Biochemist: The target is a bacterial elongation factor EFG domain-containing protein: MGAQLIEPIMHVDVFTPDDHVGDVIGDLNRRRGMIKDQMAGATGVRIKGDVPLSEMFGYIGSLRTMTSGRGQFSMEFSHYMPCPQNVAEQVIADVKEANKK

The starting nanobody, numbered sequentially along its chain, is: QVQLQESGGGLVQAGGSLRLSCAGSGRTSGISAMAWFRQAPGKEREFVSSIVLDDGTTVYRDSVKGRFTIARDNAANAVYLQMNSLKPEDTAVYYCAAFIRGSPLSYWGQGTQVTVSS

Structure prediction before any mutation:
């Protein structure tokens, strides 16, 4: 069995200097991301989210398009998703409560 | 399915270098990113480095920045980890992993042992 339900989740920190916040958040959500924080400042908005590494394919291009070239991002490792034997357990955990694992 | 084969591990003295390779075969066209993880006995598997395959964006664990370099060879469906200035705390089994766009599935190799002696 070469496949497992384990994936790295990346902490993604996005800055956009104008009214593209909705597009940025929408794109991160489409990438199975979870928005953790959003902070407006004088020159733009900083958006922090957790996004699976596998969903970061094409992100630089998408960010440039959504923000007319003005968006920036950084990324670092945050955590794994739960272990492989947790396929059924993760489904149950998602229904019951967002786990603190 | 994707099969991954790691190679390049071994025994090396502190301060030395090793280059790990990971070759992918099978349905490799869906791979969006690849990464290296490592696991020492009695410890949880920890992230080492990753690379996004379309644009080459890299991420490194802080403790390896400046010493390790991840590189991709998309034509060969392979990634490499150049490990310089090795320390005893780098001793672990190193695993290659591949991740599929739009899927929570990941593929893992069998691991290659790296042992750094003082």
């Amino acid at each position: 069995m070469g496949a497992q339900l384990i994936e790295p989740i990346m902490h993604v920190d996005v800055f956009t200097p104008d009214d593209h916040v909705g597009d940025v958040i929408g794109d991160l959500n489409r990438r199975r991301g979870m928005i953790k924080d959003q902070m407006a400042g004088a020159t733009g908005v900083r958006i922090k989210g957790d996004v699976p590494l596998s969903e970061m394919f094409g992100y630089i291009g998408s960010l440039r398009t959504m923000t007319s070239g003005r968006g920036q991002f950084s990324m670092e490792f945050s955590h794994y998703m739960p272990c492989p034997q947790n396929v059924a357990e993760q489904v149950i955990a998602d229904v019951k409560e967002a786990n603190k694992k | 399915q994707v099969q991954l084969q790691e190679s390049g591990g071994g025994l090396v003295q502190a301060g030395g270098s090793l280059r790990l390779s990971c070759a992918g075969s099978g349905r490799t066209s869906g791979i969006s990113a690849m990464a290296w993880f490592r696991q020492a006995p009695g410890k949880e598997r920890e992230f080492v480095s990753s690379i996004v395959l379309d644009d080459g964006t890299t991420v490194y664990r802080d403790s390896v920045k400046g010493r390790f370099t991840i590189a991709r060879d998309n034509a060969a469906n392979a990634v490499y980890l150049q490990m310089n200035s090795l320390k005893p705390e780098d001793t672990a089994v190193y695993y290659c992993a591949a991740f599929i766009r739009g899927s929570p599935l990941s593929y893992w190799g069998q691991g290659t042992q790296v042992t750094v002696s003082s």

Structural biologist: The structures and binding effects here are all model predictions, so experiments could show something different.

Biochemist: Is the nanobody's Ile100Arg mutant a stronger or weaker binder than the starting design?

Structural biologist: Stronger, by prediction, so the edit stays. In CDR3, Ile100 only grazes target Ser54, whereas Arg100 hydrogen-bonds to it through its own backbone. Binder Ser103 loses its backbone hydrogen bond to target Arg32. The benefit may come from how the loop sits, since the new bond does not use arginine's charge.

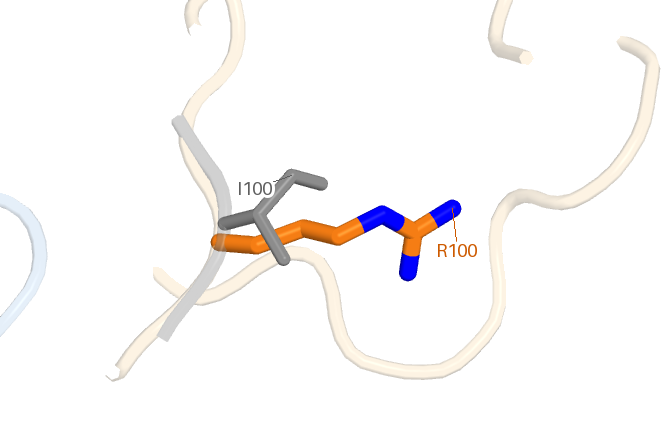
Ile100Arg, with the old binder overlaid on the new pose, the old side chain gray and the new orange; target residues, elsewhere blue, are too distant to appear. Throughout, dashed lines are the polar contacts of just the one model drawn; the discussion ignores those that don't recur across predictions.

Biochemist: What consequence does Phe99Trp have for binding?

Structural biologist: Predicted binding becomes far weaker, so Phe99 stays. In CDR3, both rings rest against target Pro8, Leu53 and Ser54, and tryptophan adds a hydrogen bond to the target's Ile6 backbone. Although some contacts form elsewhere, binder Phe37 leaves Pro8 and binder Arg100 loses its bond to Ser54. The larger ring probably disturbs the surrounding fit.

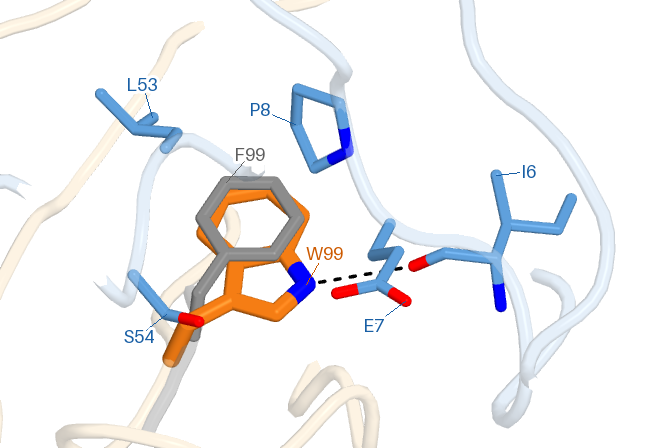
Phe99Trp beside target Ile6, Pro8, Leu53 and Ser54.

Biochemist: Does Ser50Ile with Val59Leu leave binding unchanged?

Structural biologist: No, computed binding falls sharply, and both are dropped. In CDR2, Ser50 lies against target Leu53, and Val59 against target Met10, Met75 and Glu76. Larger side chains may crowd this patch, but the mutant cannot be placed reliably, so its contacts are unknown.

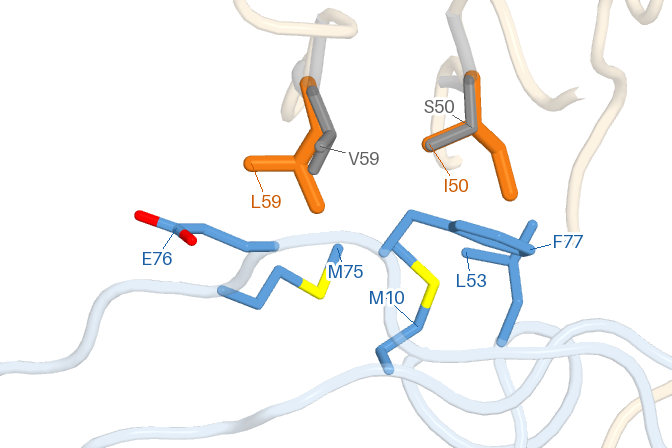
Ser50Ile and Val59Leu laid onto the earlier design's pose, with target Met10, Leu53, Met75 and Glu76.

Biochemist: Do Ser32Tyr and Phe99Gly make the nanobody stickier?

Structural biologist: No, it is predicted to be far less sticky, and neither is kept. Ser32 in CDR1 touches target Ser54 and Phe57 and hydrogen-bonds to the Ser54 backbone. Glycine removes the ring covering target Pro8 and Leu53, while tyrosine adds bulk. Either could hurt, and there is no dependable bound structure to consult.

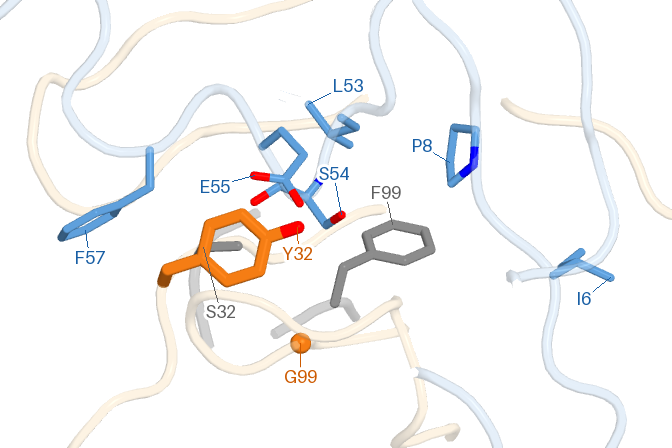
Ser32Tyr and Phe99Gly with target Pro8, Leu53, Ser54 and Phe57.

Biochemist: How would Val52Ile with Ser103Thr change engagement with the target?

Structural biologist: The pair strengthens modelled engagement, and both carry forward. In CDR2, Val52 meets target Met56, while the longer isoleucine also reaches Leu53, Phe57 and Met75, plausibly filling that hydrophobic patch better. Binder residue 103 makes only glancing contact either way, but neighbouring Pro104 gains a backbone hydrogen bond with target Ile6 and contact with Glu7 and Cys83. This mutant cannot separate the two edits.

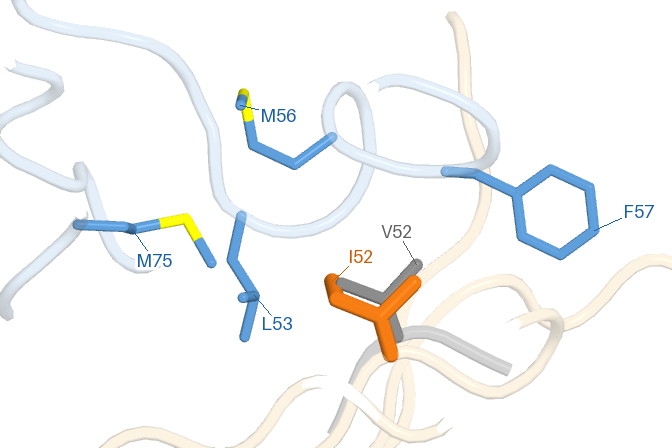
Val52Ile among target Leu53, Met56, Phe57 and Met75.

Biochemist: Is the Thr103Ser reversal stronger or weaker than the best design so far?

Structural biologist: Weaker in the prediction, so Thr103 remains. Both residues merely brush target Glu7 and Arg32, but with serine, binder Pro104 loses its packing against Glu7, as does binder Arg45 against target Tyr80. Threonine's branched side chain may help indirectly by shaping CDR3.

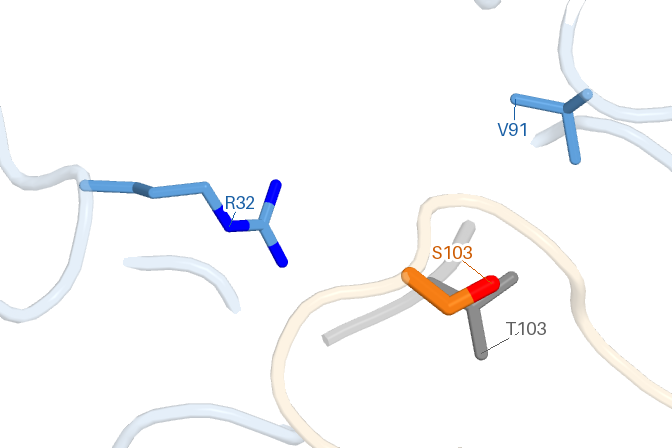
Thr103Ser near target Arg32 and Val91.

Biochemist: What do Ile52Leu and Pro104Met together do to binding?

Structural biologist: Predicted binding is about the same, and neither is adopted. Leu52 keeps target Met56 and Met75 but gives up Leu53 and Phe57. Met104 retains the backbone bond with target Ile6 while trading target Val87 and Val91 for Met81. The edits could each be neutral or could cancel out.

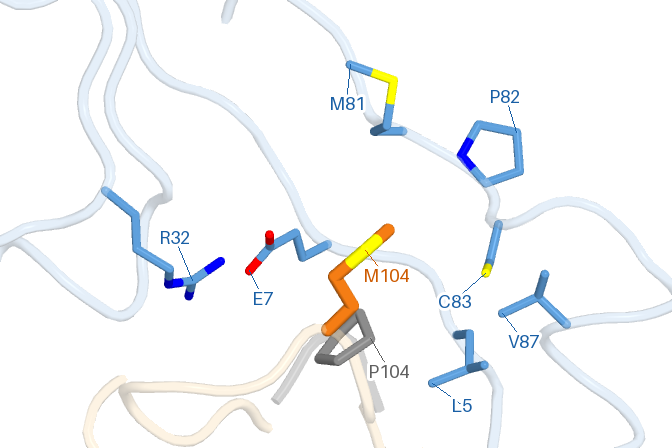
Pro104Met with target Glu7, Met81, Cys83 and Val87.

Biochemist: Is binding unchanged by Ser32Ala with Pro104Gln?

Structural biologist: No, computed binding goes up, making this the best design so far. Ala32 still sits against target Ser54 and Phe57 without serine's hydrogen bond. Gln104 keeps the backbone bond with target Ile6 and contact with Glu7, and exchanges Cys83, Val87 and Val91 for Leu5. A flexible residue may suit that stretch of the target better than proline, though either edit could account for the gain.

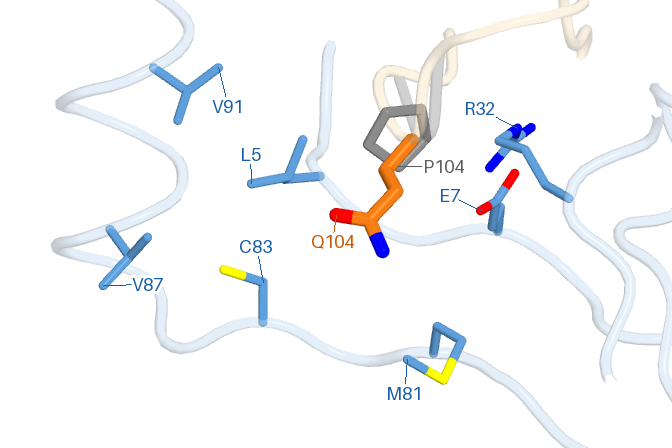
Pro104Gln with target Leu5, Glu7, Cys83, Val87 and Val91.

Biochemist: Does Asp54Asn make the binder stickier?

Structural biologist: No, it is modelled as about equally sticky, so Asp54 stays. Both CDR2 residues lean on target Phe57 and hydrogen-bond to the backbone of target Gly58, suggesting the charge is dispensable. Binder Arg45 loses its backbone bond to target Tyr80 at no evident cost.

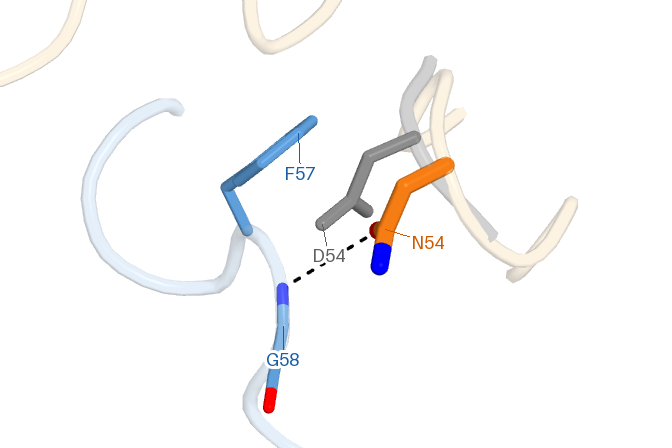
Asp54Asn beside target Phe57 and Gly58.

Biochemist: How would Asp54Asn combined with Leu105Tyr change engagement?

Structural biologist: It weakens predicted engagement, and the pair is dropped. Asn54 behaves as it does alone, which points to the tyrosine. In CDR3, Leu105 rests on target Ile92, whereas Tyr105 meets target Leu5 and Val91 and hydrogen-bonds to Asp94. Leucine's aliphatic fit against the helix may be worth more than those replacements.

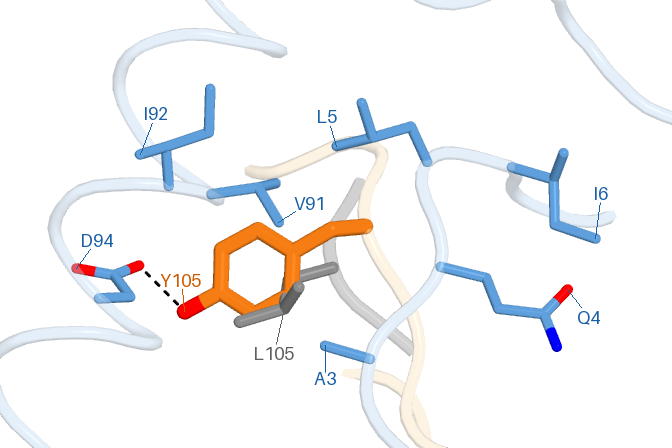
Leu105Tyr with target Leu5, Val91, Ile92 and Asp94.

Biochemist: Which describes Ala32Pro with Phe99Leu, a stronger binder or a weaker one?

Structural biologist: A far weaker one, by prediction, so neither carries forward. No trustworthy bound arrangement emerges. Leucine may cover target Pro8 and Leu53 less well than a flat ring, and proline may distort CDR1 where Ala32 meets target Ser54 and Phe57.

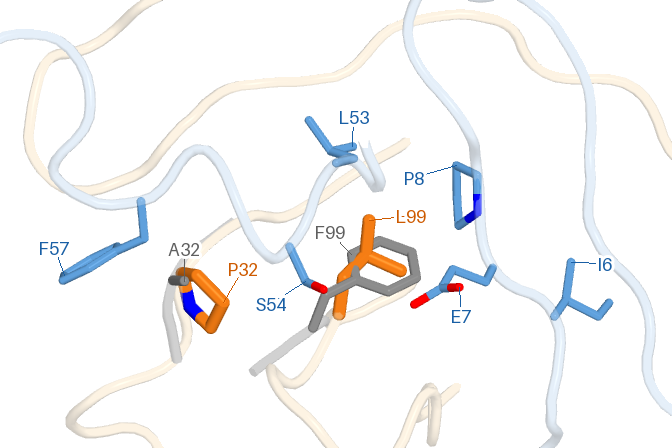
Ala32Pro and Phe99Leu with target Pro8, Leu53, Ser54 and Phe57.

Biochemist: What follows for binding from Ser50Asn with Gly102Leu?

Structural biologist: Modelled binding becomes weaker, and both are discarded. Asn50 still touches target Leu53, and Leu102 keeps glycine's backbone bond to target Glu55. Binder Arg45 loses its bond to target Tyr80, but that also happens harmlessly with Asp54Asn, so the contacts do not explain the decline.

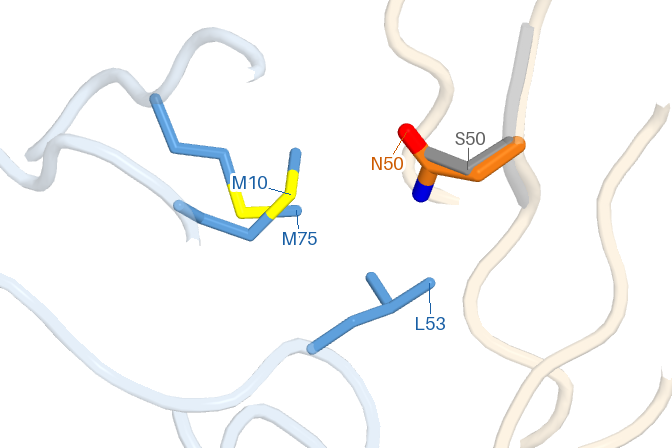
Ser50Asn near target Met10, Leu53 and Met75.

Biochemist: Do Ala32Asp and Asp54Gly leave binding as it is?

Structural biologist: No, expected binding goes down, so neither stays. Asp32 keeps alanine's contacts, but Gly54 loses the hydrogen bond to target Gly58 and scarcely reaches Phe57. Binder Arg101 loses its salt bridge with target Glu55, though it also escapes the like charge of target Arg31. The lost polar contacts may explain the drop, but neither edit is isolated.

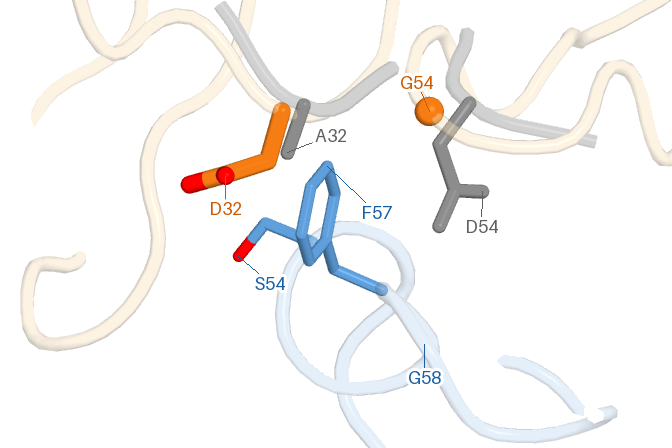
Ala32Asp and Asp54Gly with target Ser54, Phe57 and Gly58.

Biochemist: Is the nanobody stickier with Asp55Asn and Phe99Ser?

Structural biologist: No, far less sticky in the prediction, and both are set aside. Asp55 in CDR2 contacts target Ile60, but the mutant's placement is too uncertain to show what asparagine does. A small polar serine facing target Pro8 and Leu53 seems the likelier problem.

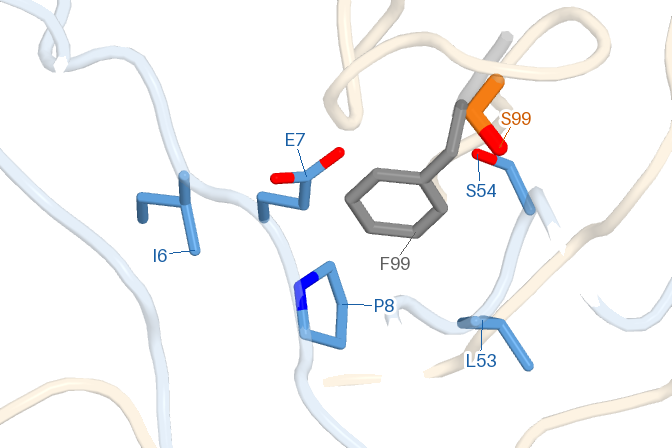
Phe99Ser with target Ile6, Pro8 and Leu53.

Biochemist: How would Ser50Met with Phe99Ile alter engagement?

Structural biologist: It greatly weakens computed engagement, so Ser50 and Phe99 remain. Both original residues touch target Leu53, and the mutant has no credible pose. Methionine and isoleucine are both hydrophobic, which suggests this patch also demands a particular shape.

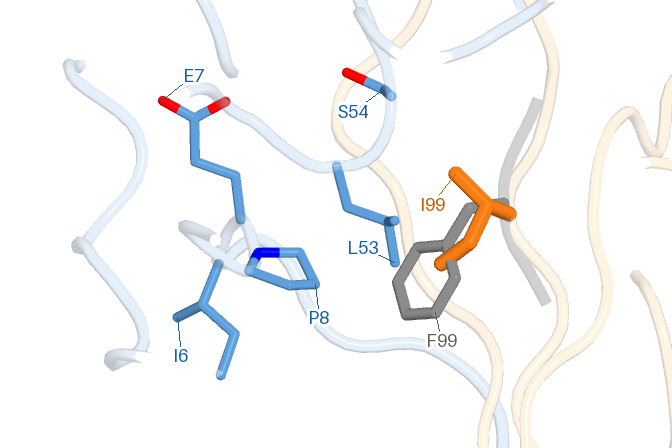
Phe99Ile with target Pro8, Leu53 and Ser54.

Biochemist: Is the Asp54Ser mutant stronger or weaker than the best design so far?

Structural biologist: Neither; it is predicted to bind about equivalently, and Asp54 stays. Serine preserves the contact with target Phe57 and the bond to the Gly58 backbone, although binder Ile52 slips off Phe57. A small hydrogen-bonding side chain appears sufficient here.

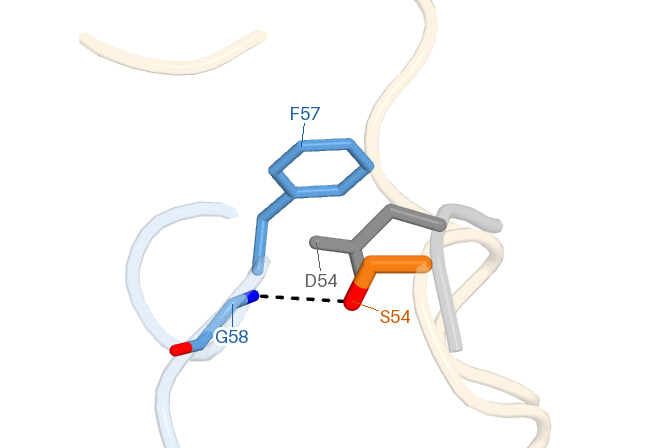
Asp54Ser beside target Phe57 and Gly58.

Biochemist: What consequence do Thr57Arg and Gln104Tyr have?

Structural biologist: Predicted binding becomes far weaker, and neither is kept. In CDR2, Thr57 only skims target Ile60 and Met75, while Arg57 lies against target Phe73 and Met75. Tyr104 keeps glutamine's contacts and adds target Cys83 and Val91. Placing a charge against hydrophobic residues could be costly, but the contacts alone do not explain so large a loss.

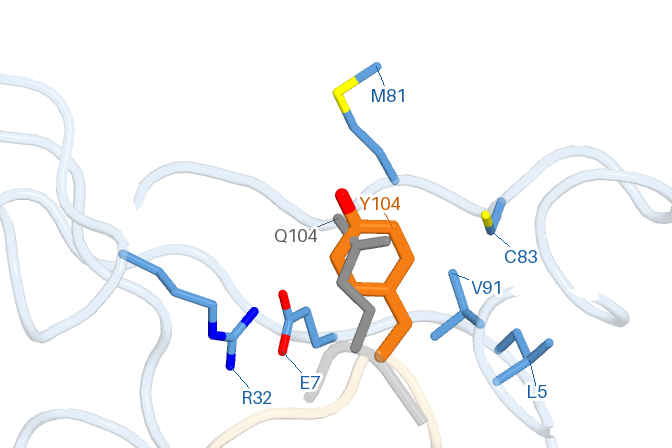
Gln104Tyr with target Leu5, Glu7, Cys83 and Val91.

Biochemist: Does Tyr107Phe leave binding unchanged?

Structural biologist: Yes, essentially unchanged in the model, so Tyr107 stays. Either ring at this CDR3 position rests on target Ala3, and the hydroxyl seems to add little.

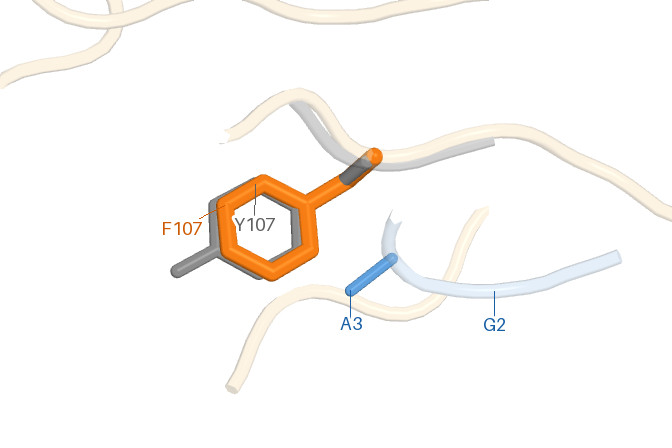
Tyr107Phe beside target Gly2 and Ala3.

Biochemist: Which design is best overall?

Structural biologist: The one carrying Ser32Ala, Val52Ile, Ile100Arg, Ser103Thr and Pro104Gln. It is predicted to bind far better than the start, with a confidently modelled interface: QVQLQESGGGLVQAGGSLRLSCAGSGRTSGIAAMAWFRQAPGKEREFVSSIILDDGTTVYRDSVKGRFTIARDNAANAVYLQMNSLKPEDTAVYYCAAFRRGTQLSYWGQGTQVTVSS

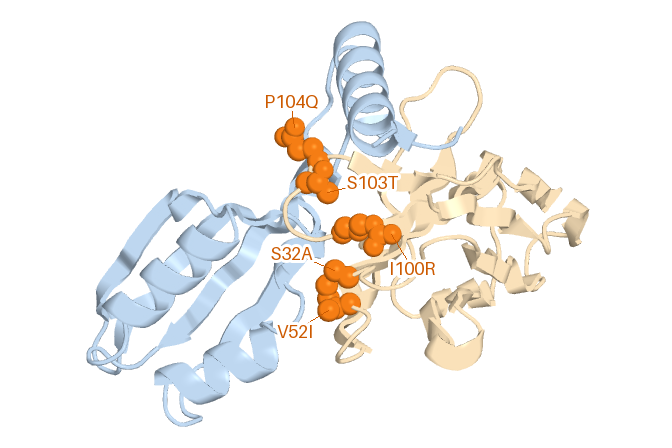
The final complex, with the target pale blue, the binder pale orange and the side chains that differ from the start as orange spheres.

Biochemist: What does this target want from a binder?

Structural biologist: The predictions favor a closely fitted hydrophobic centre, with binder Phe99 on target Pro8 and Leu53, and binder Ile52 among target Leu53, Met56, Phe57 and Met75. The nanobody's framework residues Phe37 and Phe47, never varied, cover target Phe77.

They also favor a CDR3 that binds through its backbone, with Arg100 and Gly102 bonding to target Ser54 and Glu55, and binder Gln104 and Ser106 pairing with target Ile6 and Gln4. In that loop, threonine beats serine at 103, and leucine appears preferable to tyrosine at 105. Elsewhere in the binder, alanine fits at 32, aspartate, asparagine or serine serves at 54, and either tyrosine or phenylalanine works at 107.

The predictions argue against replacing binder Phe99, enlarging Ser50, or combining Arg57 with Tyr104, though most of that evidence comes from paired edits. An added hydrogen bond or extra contact does not by itself mean stronger predicted binding.